# Designing a minibinder against a nucleotide binding protein

An arginine, positively charged and set beside a leucine on a loop, is the landmark of this site on the target, a nucleotide binding protein. Nearby helices and another loop complete the surface that faces a 63-residue minibinder. All structures and binding effects here are computed estimates, and only experiments could confirm them.

Target sequence: MTDPETDAPAADDGPVVVLLDVLPNGRPDDDRPQYRKSPVAYGLGTDAFRLYELTLDEEADVSVSHRLALDGPAVGRYREVSFDDLTRNAAAEIEYAVEDIVEGDEKRFVDFYNEAGPITLRLHQLNLLPGIGKQLRNKVLDERKRGPFESFEEVSERVTGLHHPREVLVERIVEEIHEEDLKYRRFVGYEE

Starting binder sequence: NMTIEEAYELKLEYGFDDAPDFLVYLYKNGMISKEQAIEYLEMIKEEEGEDDEDIDYFLEEVQ

Structure prediction before any mutation:
Amino acid sequence: MTDPETDAPAADDGPVVVLLDVLPNGRPDDDRPQYRKSPVAYGLGTDAFRLYELTLDEEADVSVSHRLALDGPAVGRYREVSFDDLTRNAAAEIEYAVEDIVEGDEKRFVDFYNEAGPITLRLHQLNLLPGIGKQLRNKVLDERKRGPFESFEEVSERVTGLHHPREVLVERIVEEIHEEDLKYRRFVGYEE
Amino acid sequence: NMTIEEAYELKLEYGFDDAPDFLVYLYKNGMISKEQAIEYLEMIKEEEGEDDEDIDYFLEEVQ
Repeated sequence: MTDPETDAPAADDGPVVVLLDVLPNGRPDDDRPQYRKSPVAYGLGTDAFRLYELTLDEEADVSVSHRLALDGPAVGRYREVSFDDLTRNAAAEIEYAVEDIVEGDEKRFVDFYNEAGPITLRLHQLNLLPGIGKQLRNKVLDERKRGPFESFEEVSERVTGLHHPREVLVERIVEEIHEEDLKYRRFVGYEE
Repeated sequence: NMTIEEAYELKLEYGFDDAPDFLVYLYKNGMISKEQAIEYLEMIKEEEGEDDEDIDYFLEEVQ
């Protein structure tokens, strides 16, 4: 008897999501009898910011803002969905989930400022951020030559005029989740 | 050849506002090859959806 499949480490259990909405009675448009329906949830992937609809085990004790591995024991089936497939409550939760992901992994997102590069000689990844034009972009590029930023506070202190470096990242990520037709996506990715 | 990051930083250092002018400057001063100047001009053209006729002018200048 082995129990490794049920106890596999969460890091190896596929994408991790932050729950955006939990529907204990299943989807509203599922006409099957209630005893045939599984609970449904919507989640936002923490690595690639992709959206998922998933079924939950009946005994899962989870709520909005909790994290689950999609290949973990609490999740039955899952599929990728678009922003337009979300419930109103799930859509409203996206910004809070993005904030939580960014705050909980600050180094990863500060490293965008450290590592962002040109897309062409006319367009730079820093310019994708709302409110970051030529002058702020150039200041970021100059300051990071002096050494990498280690926190969002350090970005705002070293880059005069960039007052809310975390918030502009969150705003851009939310935009990338909402807008399927953006030409460049830096944060919303694809499953490997 | 010069990486796009290196070229971008030189553009800022030299104070060029426009990338095609900078690329022609680099090419005429022997700092990048003809092939690389064309490559970077084509990247700008592809990104802008081929609406920028100025790029075609600079492509001719490199050749």

Each variant is compared with the parent sequence, the best design up to that point. Substitutions are always in the binder.

1. Is E47H expected to keep, gain or lose binding to the target? It is likely to lose binding. E47, in the binder's third helix, rests against target T120, L123 and Y184 and forms a backbone hydrogen bond with K183. Histidine keeps that bond and trades L123 for I119. The contacts change little, so a poor fit for the rigid ring is only a possible explanation.

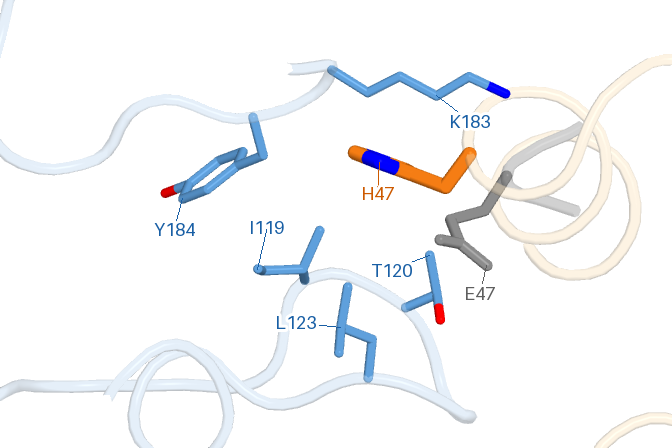
E47H is shown with target I119, T120, L123, K183 and Y184, with the old side chain gray, the new one orange and target residues blue. Each close-up shows one of several predicted models, with close polar atoms joined by dashes; only those that persist from model to model count as bonds in the text.

2. Is I4L+Y8F predicted to be the better binder? Yes, it is predicted to be better. Both positions lie in the first helix. L4 covers target P118, T120 and L121, as isoleucine does. F8 retains P118, L121, H124 and R137, but gives up L141 and the tyrosine's hydrogen bond to R137. Elsewhere, binder D17 loses its salt bridge to target K134, and binder K11 approaches the similarly charged R137. A better nonpolar fit may outweigh these costs, though neither substitution can be credited alone. This variant becomes the parent sequence.

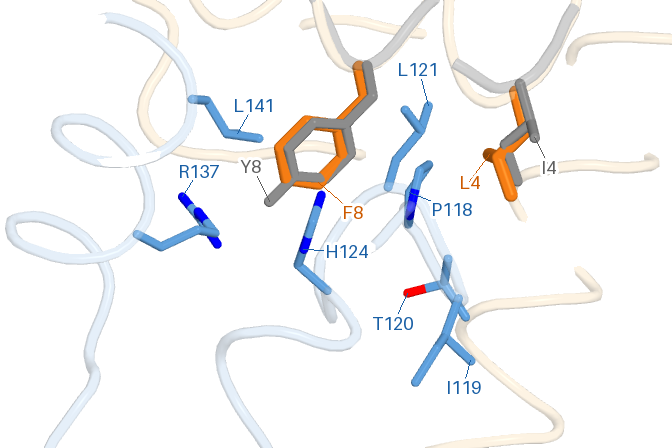
I4L+Y8F is shown with target P118, T120, L121, H124, R137 and L141.

3. True or false: E48D strengthens predicted binding. False; it becomes much weaker. E48, in the third helix, both lies against target R122 and forms a salt bridge with it. Aspartate, one methylene shorter, preserves the bridge but not the packing. This suggests that reach matters here as well as charge.

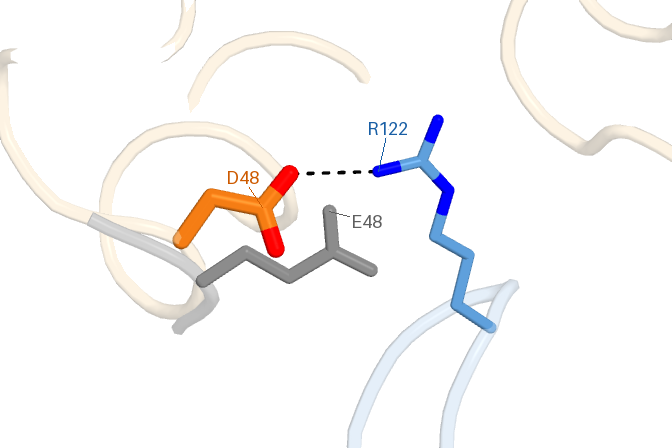
E48D is shown with target R122.

4. Should we expect A7G+K11I to keep, gain or lose binding? A large loss is likely. In the parent's first helix, A7 touches target L121 and K11 donates a hydrogen bond to that residue's backbone. The variant cannot be placed reliably on the target, so its contacts are unknown. Glycine removes a methyl group and tends to loosen helices, while isoleucine's side chain cannot form hydrogen bonds; either could contribute.

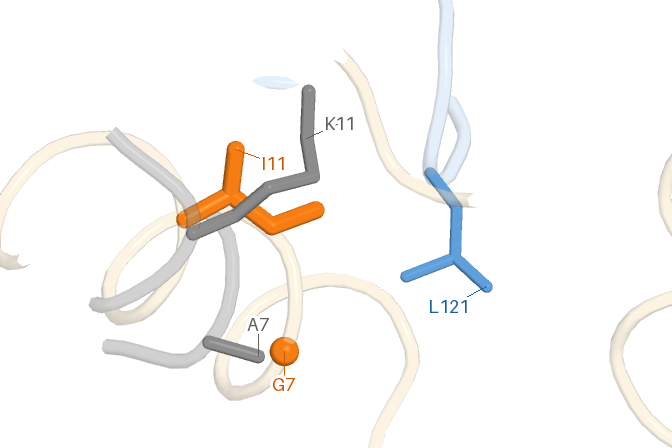
A7G+K11I is shown with target L121.

5. Does E47A+D54E come out as the better binder in the prediction? No, it is comparable. A47 keeps the backbone hydrogen bond with target K183 while giving up T120, L123 and Y184. In the fourth helix, E54 pairs with target R122 just as D54 does. Either both substitutions matter little or their effects cancel. The parent sequence stays.

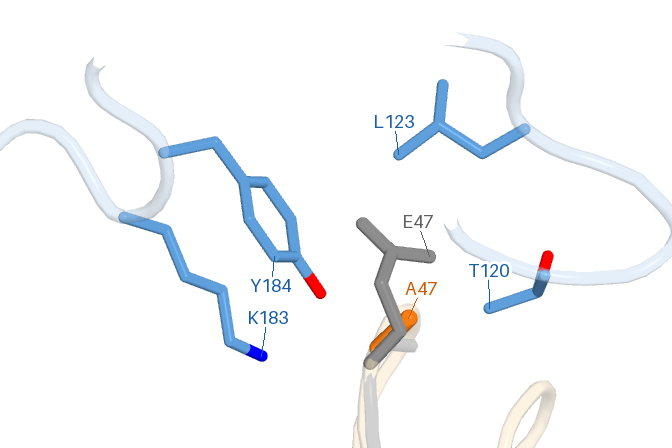
The E47A substitution is shown with target T120, L123, K183 and Y184.

6. True or false: L12Q+I44N improves modelled binding. False; it weakens greatly. Q12, in the first helix, keeps the leucine's contact with target N138 and adds a hydrogen bond to D142. N44, in the third helix, stays against target R122 and adds one to T120. Around R122, binder P20 and D52 drop away and E50 comes in. The new hydrogen bonds may not repay the cost of stripping water from polar groups where nonpolar ones suffice.

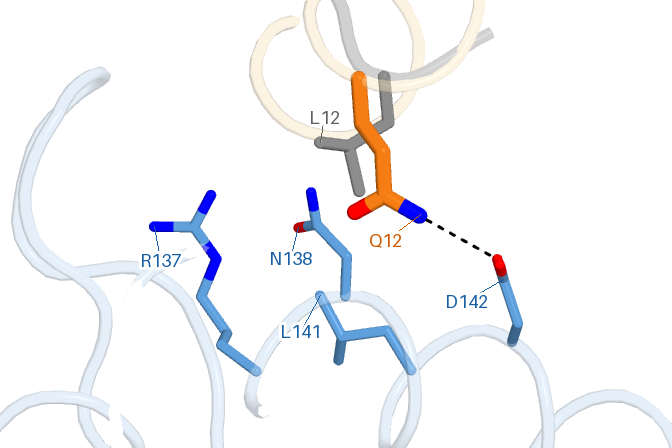
The L12Q substitution is shown with target R137, N138, L141 and D142.

7. Is E5M+D18N likely to keep, gain or lose binding? It is expected to lose binding. M5, in the first helix, touches target P118 as glutamate does. D18, in the loop that follows, forms a salt bridge with target R122, whereas neutral N18 finds no lasting partner. Binder P20 and D52 also leave R122. The missing charge is a plausible cause, although E5M may contribute.

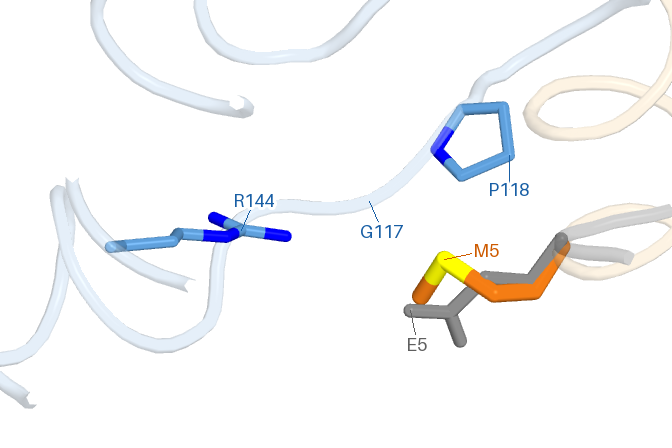
The E5M substitution is shown with target G117, P118 and R144.

8. Is E9D+E48A predicted to bind better than the parent sequence? No, it is predicted to be far worse. E9, in the first helix, only grazes target K145, and D9 makes no persistent contact. A48 forfeits both the packing and the salt bridge with target R122, and binder Y40 loses target L121. Since E48D alone is so costly, position 48 is the likelier source.

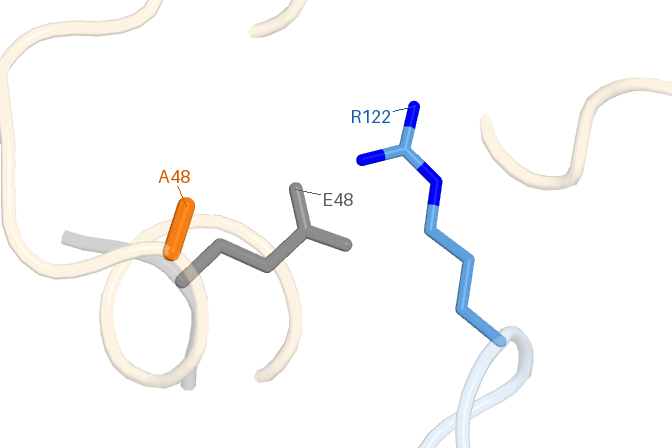
The E48A substitution is shown with target R122.

9. True or false: L4F+E47V strengthens computed binding. False; it is essentially unchanged. F4 adds target I119 to the leucine's contacts. V47 meets I119 and T120 but loses L123, Y184 and the bond with K183. Elsewhere, binder F22 replaces A19 against target L121, and the D17 bridge to K134 returns. Gains and losses may balance, and the parent sequence stays.

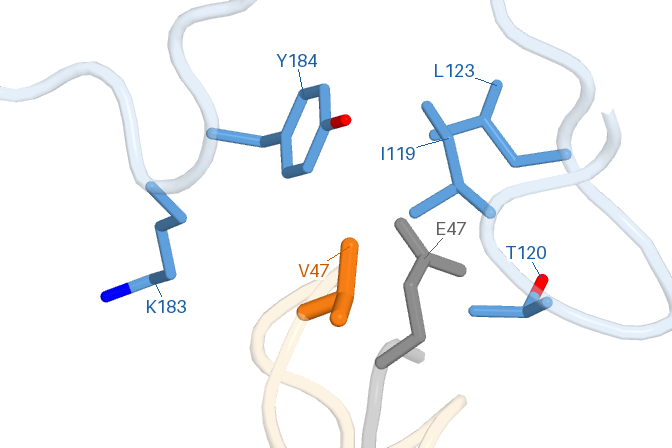
The E47V substitution is shown with target I119, T120, L123, K183 and Y184.

10. Would E47A alone be expected to keep, gain or lose binding? It is likely to gain binding. Again, alanine retains only the backbone hydrogen bond with target K183. Binder F22 now meets target L121, E50 bridges to R122, and K11 no longer crowds the positive R137, while A19 and P20 lose their contacts. A small, helix-favoring residue may let the binder settle more comfortably. The result also suggests that D54E offsets this benefit in variant 5. E47A joins the parent sequence.

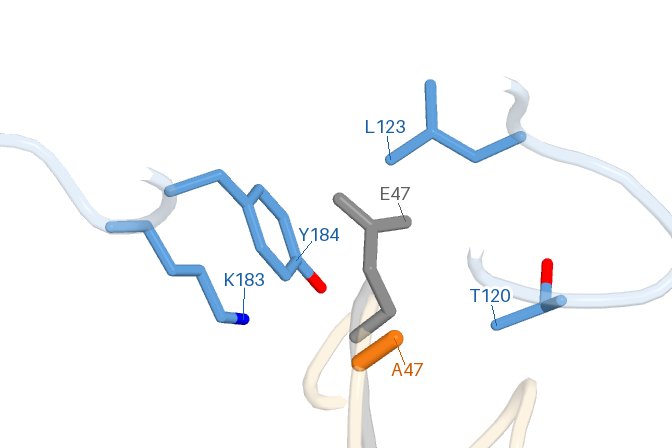
E47A is shown with target T120, L123, K183 and Y184.

11. Does the prediction make L4K the better binder? No, it is far worse. L4 covers target P118, T120 and L121. Lysine keeps P118 and reaches I119, hydrogen bonding to its backbone, but leaves T120 and L121. Binder E50 and D54 also lose their bridges to target R122. A charged tip probably suits this patch less well than the nonpolar isoleucine, leucine or phenylalanine.

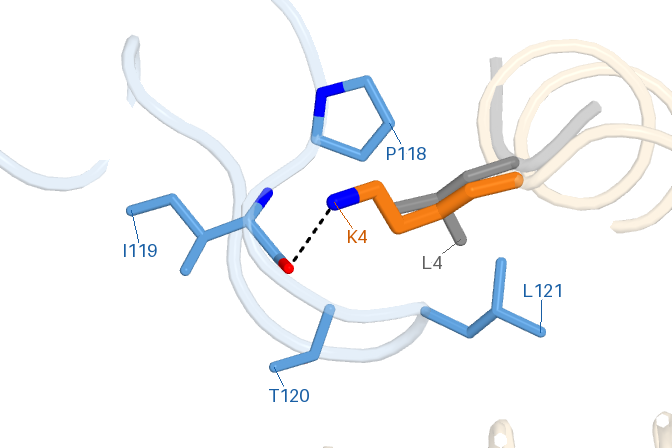
L4K is shown with target P118, I119, T120 and L121.

12. True or false: I44V+E48K is predicted to strengthen binding. False; predicted binding falls sharply. In the parent, I44 leans against target R122 and E48 pairs with its charge. No dependable bound arrangement emerges for the variant. Valine offers less surface and lysine would presumably repel the arginine, but their effects cannot be separated.

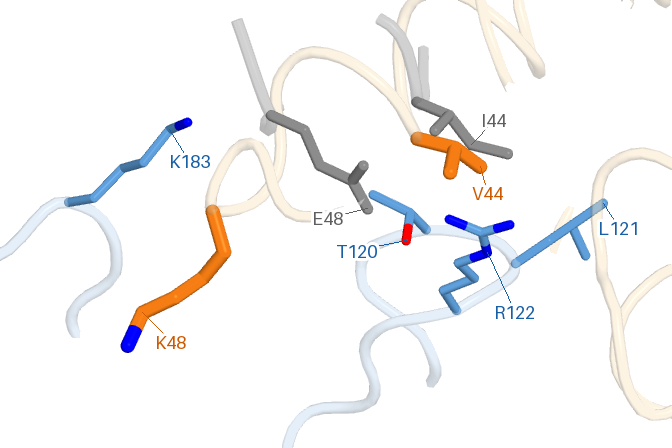
I44V+E48K is shown with target T120, L121, R122 and K183.

13. Is L12A+E50R expected to keep, gain or lose binding? It is likely to lose a great deal. A12 no longer reaches target N138. R50, in the loop after the third helix, loses the glutamate's salt bridge to target R122 and finds no stable replacement. Binder D52 takes over from D54 at R122. Lost packing and reversed charge are both plausible causes.

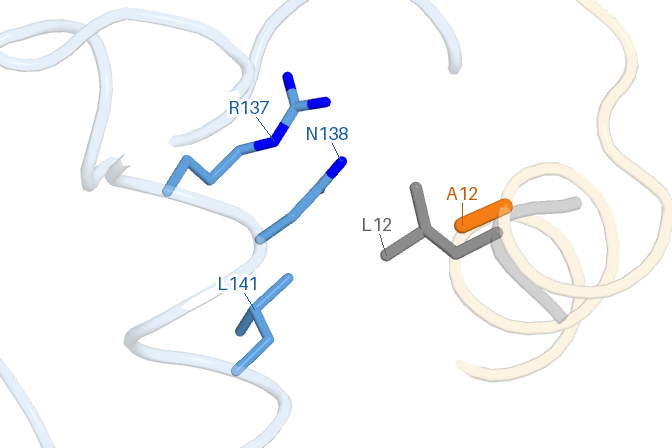
The L12A substitution is shown with target R137, N138 and L141.

14. Is D17W the better binder by prediction? No, it is much worse. Loop residue D17 forms a salt bridge with target K134 in the current parent, whereas tryptophan makes only a backbone hydrogen bond there. Binder F22 leaves target L121, and E50 and D54 leave R122, as A7, A19 and P20 move into contact. Variant 2 tolerates losing the K134 bridge, so the bulky ring and this wider shift may matter too.

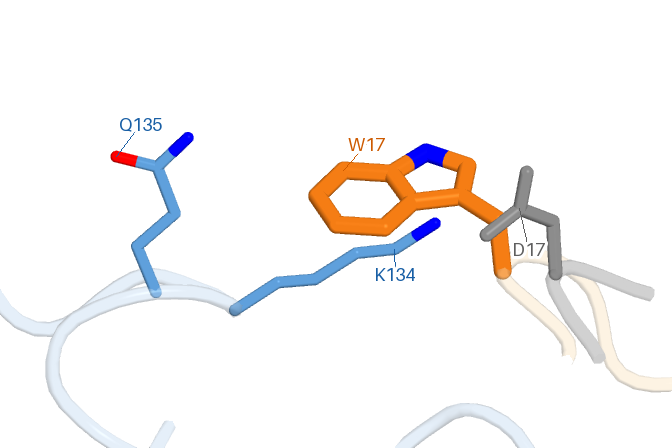
D17W is shown with target K134 and Q135.

15. True or false: A47Y improves predicted binding. False; it gets weaker. Tyrosine spreads over target I119, T120, L123, K183 and Y184, but the backbone hydrogen bond with K183 disappears and binder F22 loses target L121. As with histidine, a ring here may disturb the fit despite the surface it covers.

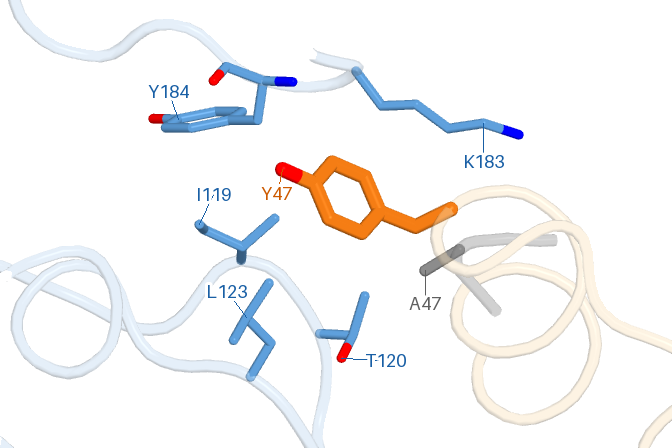
A47Y is shown with target I119, T120, L123, K183 and Y184.

The best design overall is variant 10, carrying I4L+Y8F+E47A. It is predicted to bind far better than the starting sequence, and its interface is modelled with confidence.

Final binder sequence: NMTLEEAFELKLEYGFDDAPDFLVYLYKNGMISKEQAIEYLEMIKEAEGEDDEDIDYFLEEVQ

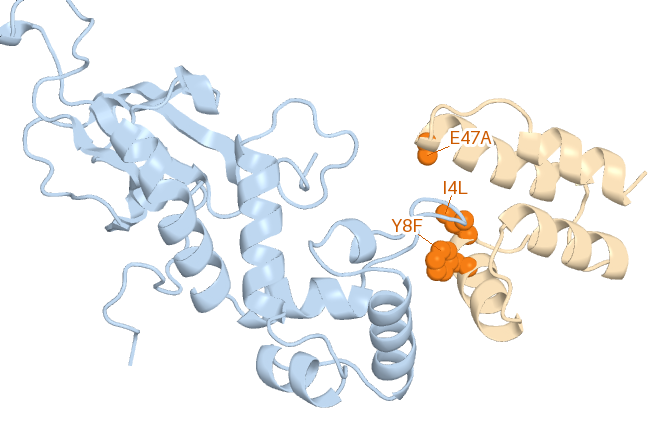
The final complex is shown with the target pale blue, the binder pale orange and the side chains that differ from the start as orange spheres.

The predictions favor nonpolar cover for target P118 and L121: binder L4 and F8 meet both, while F22, L23 and Y40 gather around L121. They favor acids around target R122, supplied by binder D18, E48, E50 and D54, with the clearest evidence for a full-length glutamate at 48. Binder I44 beside R122, L12 against target N138 and D17 opposite target K134 are worth retaining, as are A7 and K11, though of these only D17 is tested alone. At binder position 47, small alanine does best, keeping the backbone hydrogen bond with target K183. The predictions argue against lysine at 4, tryptophan at 17, rings at 47, and removing or reversing negative charge near R122. Extra contacts or hydrogen bonds alone do not ensure better predicted binding.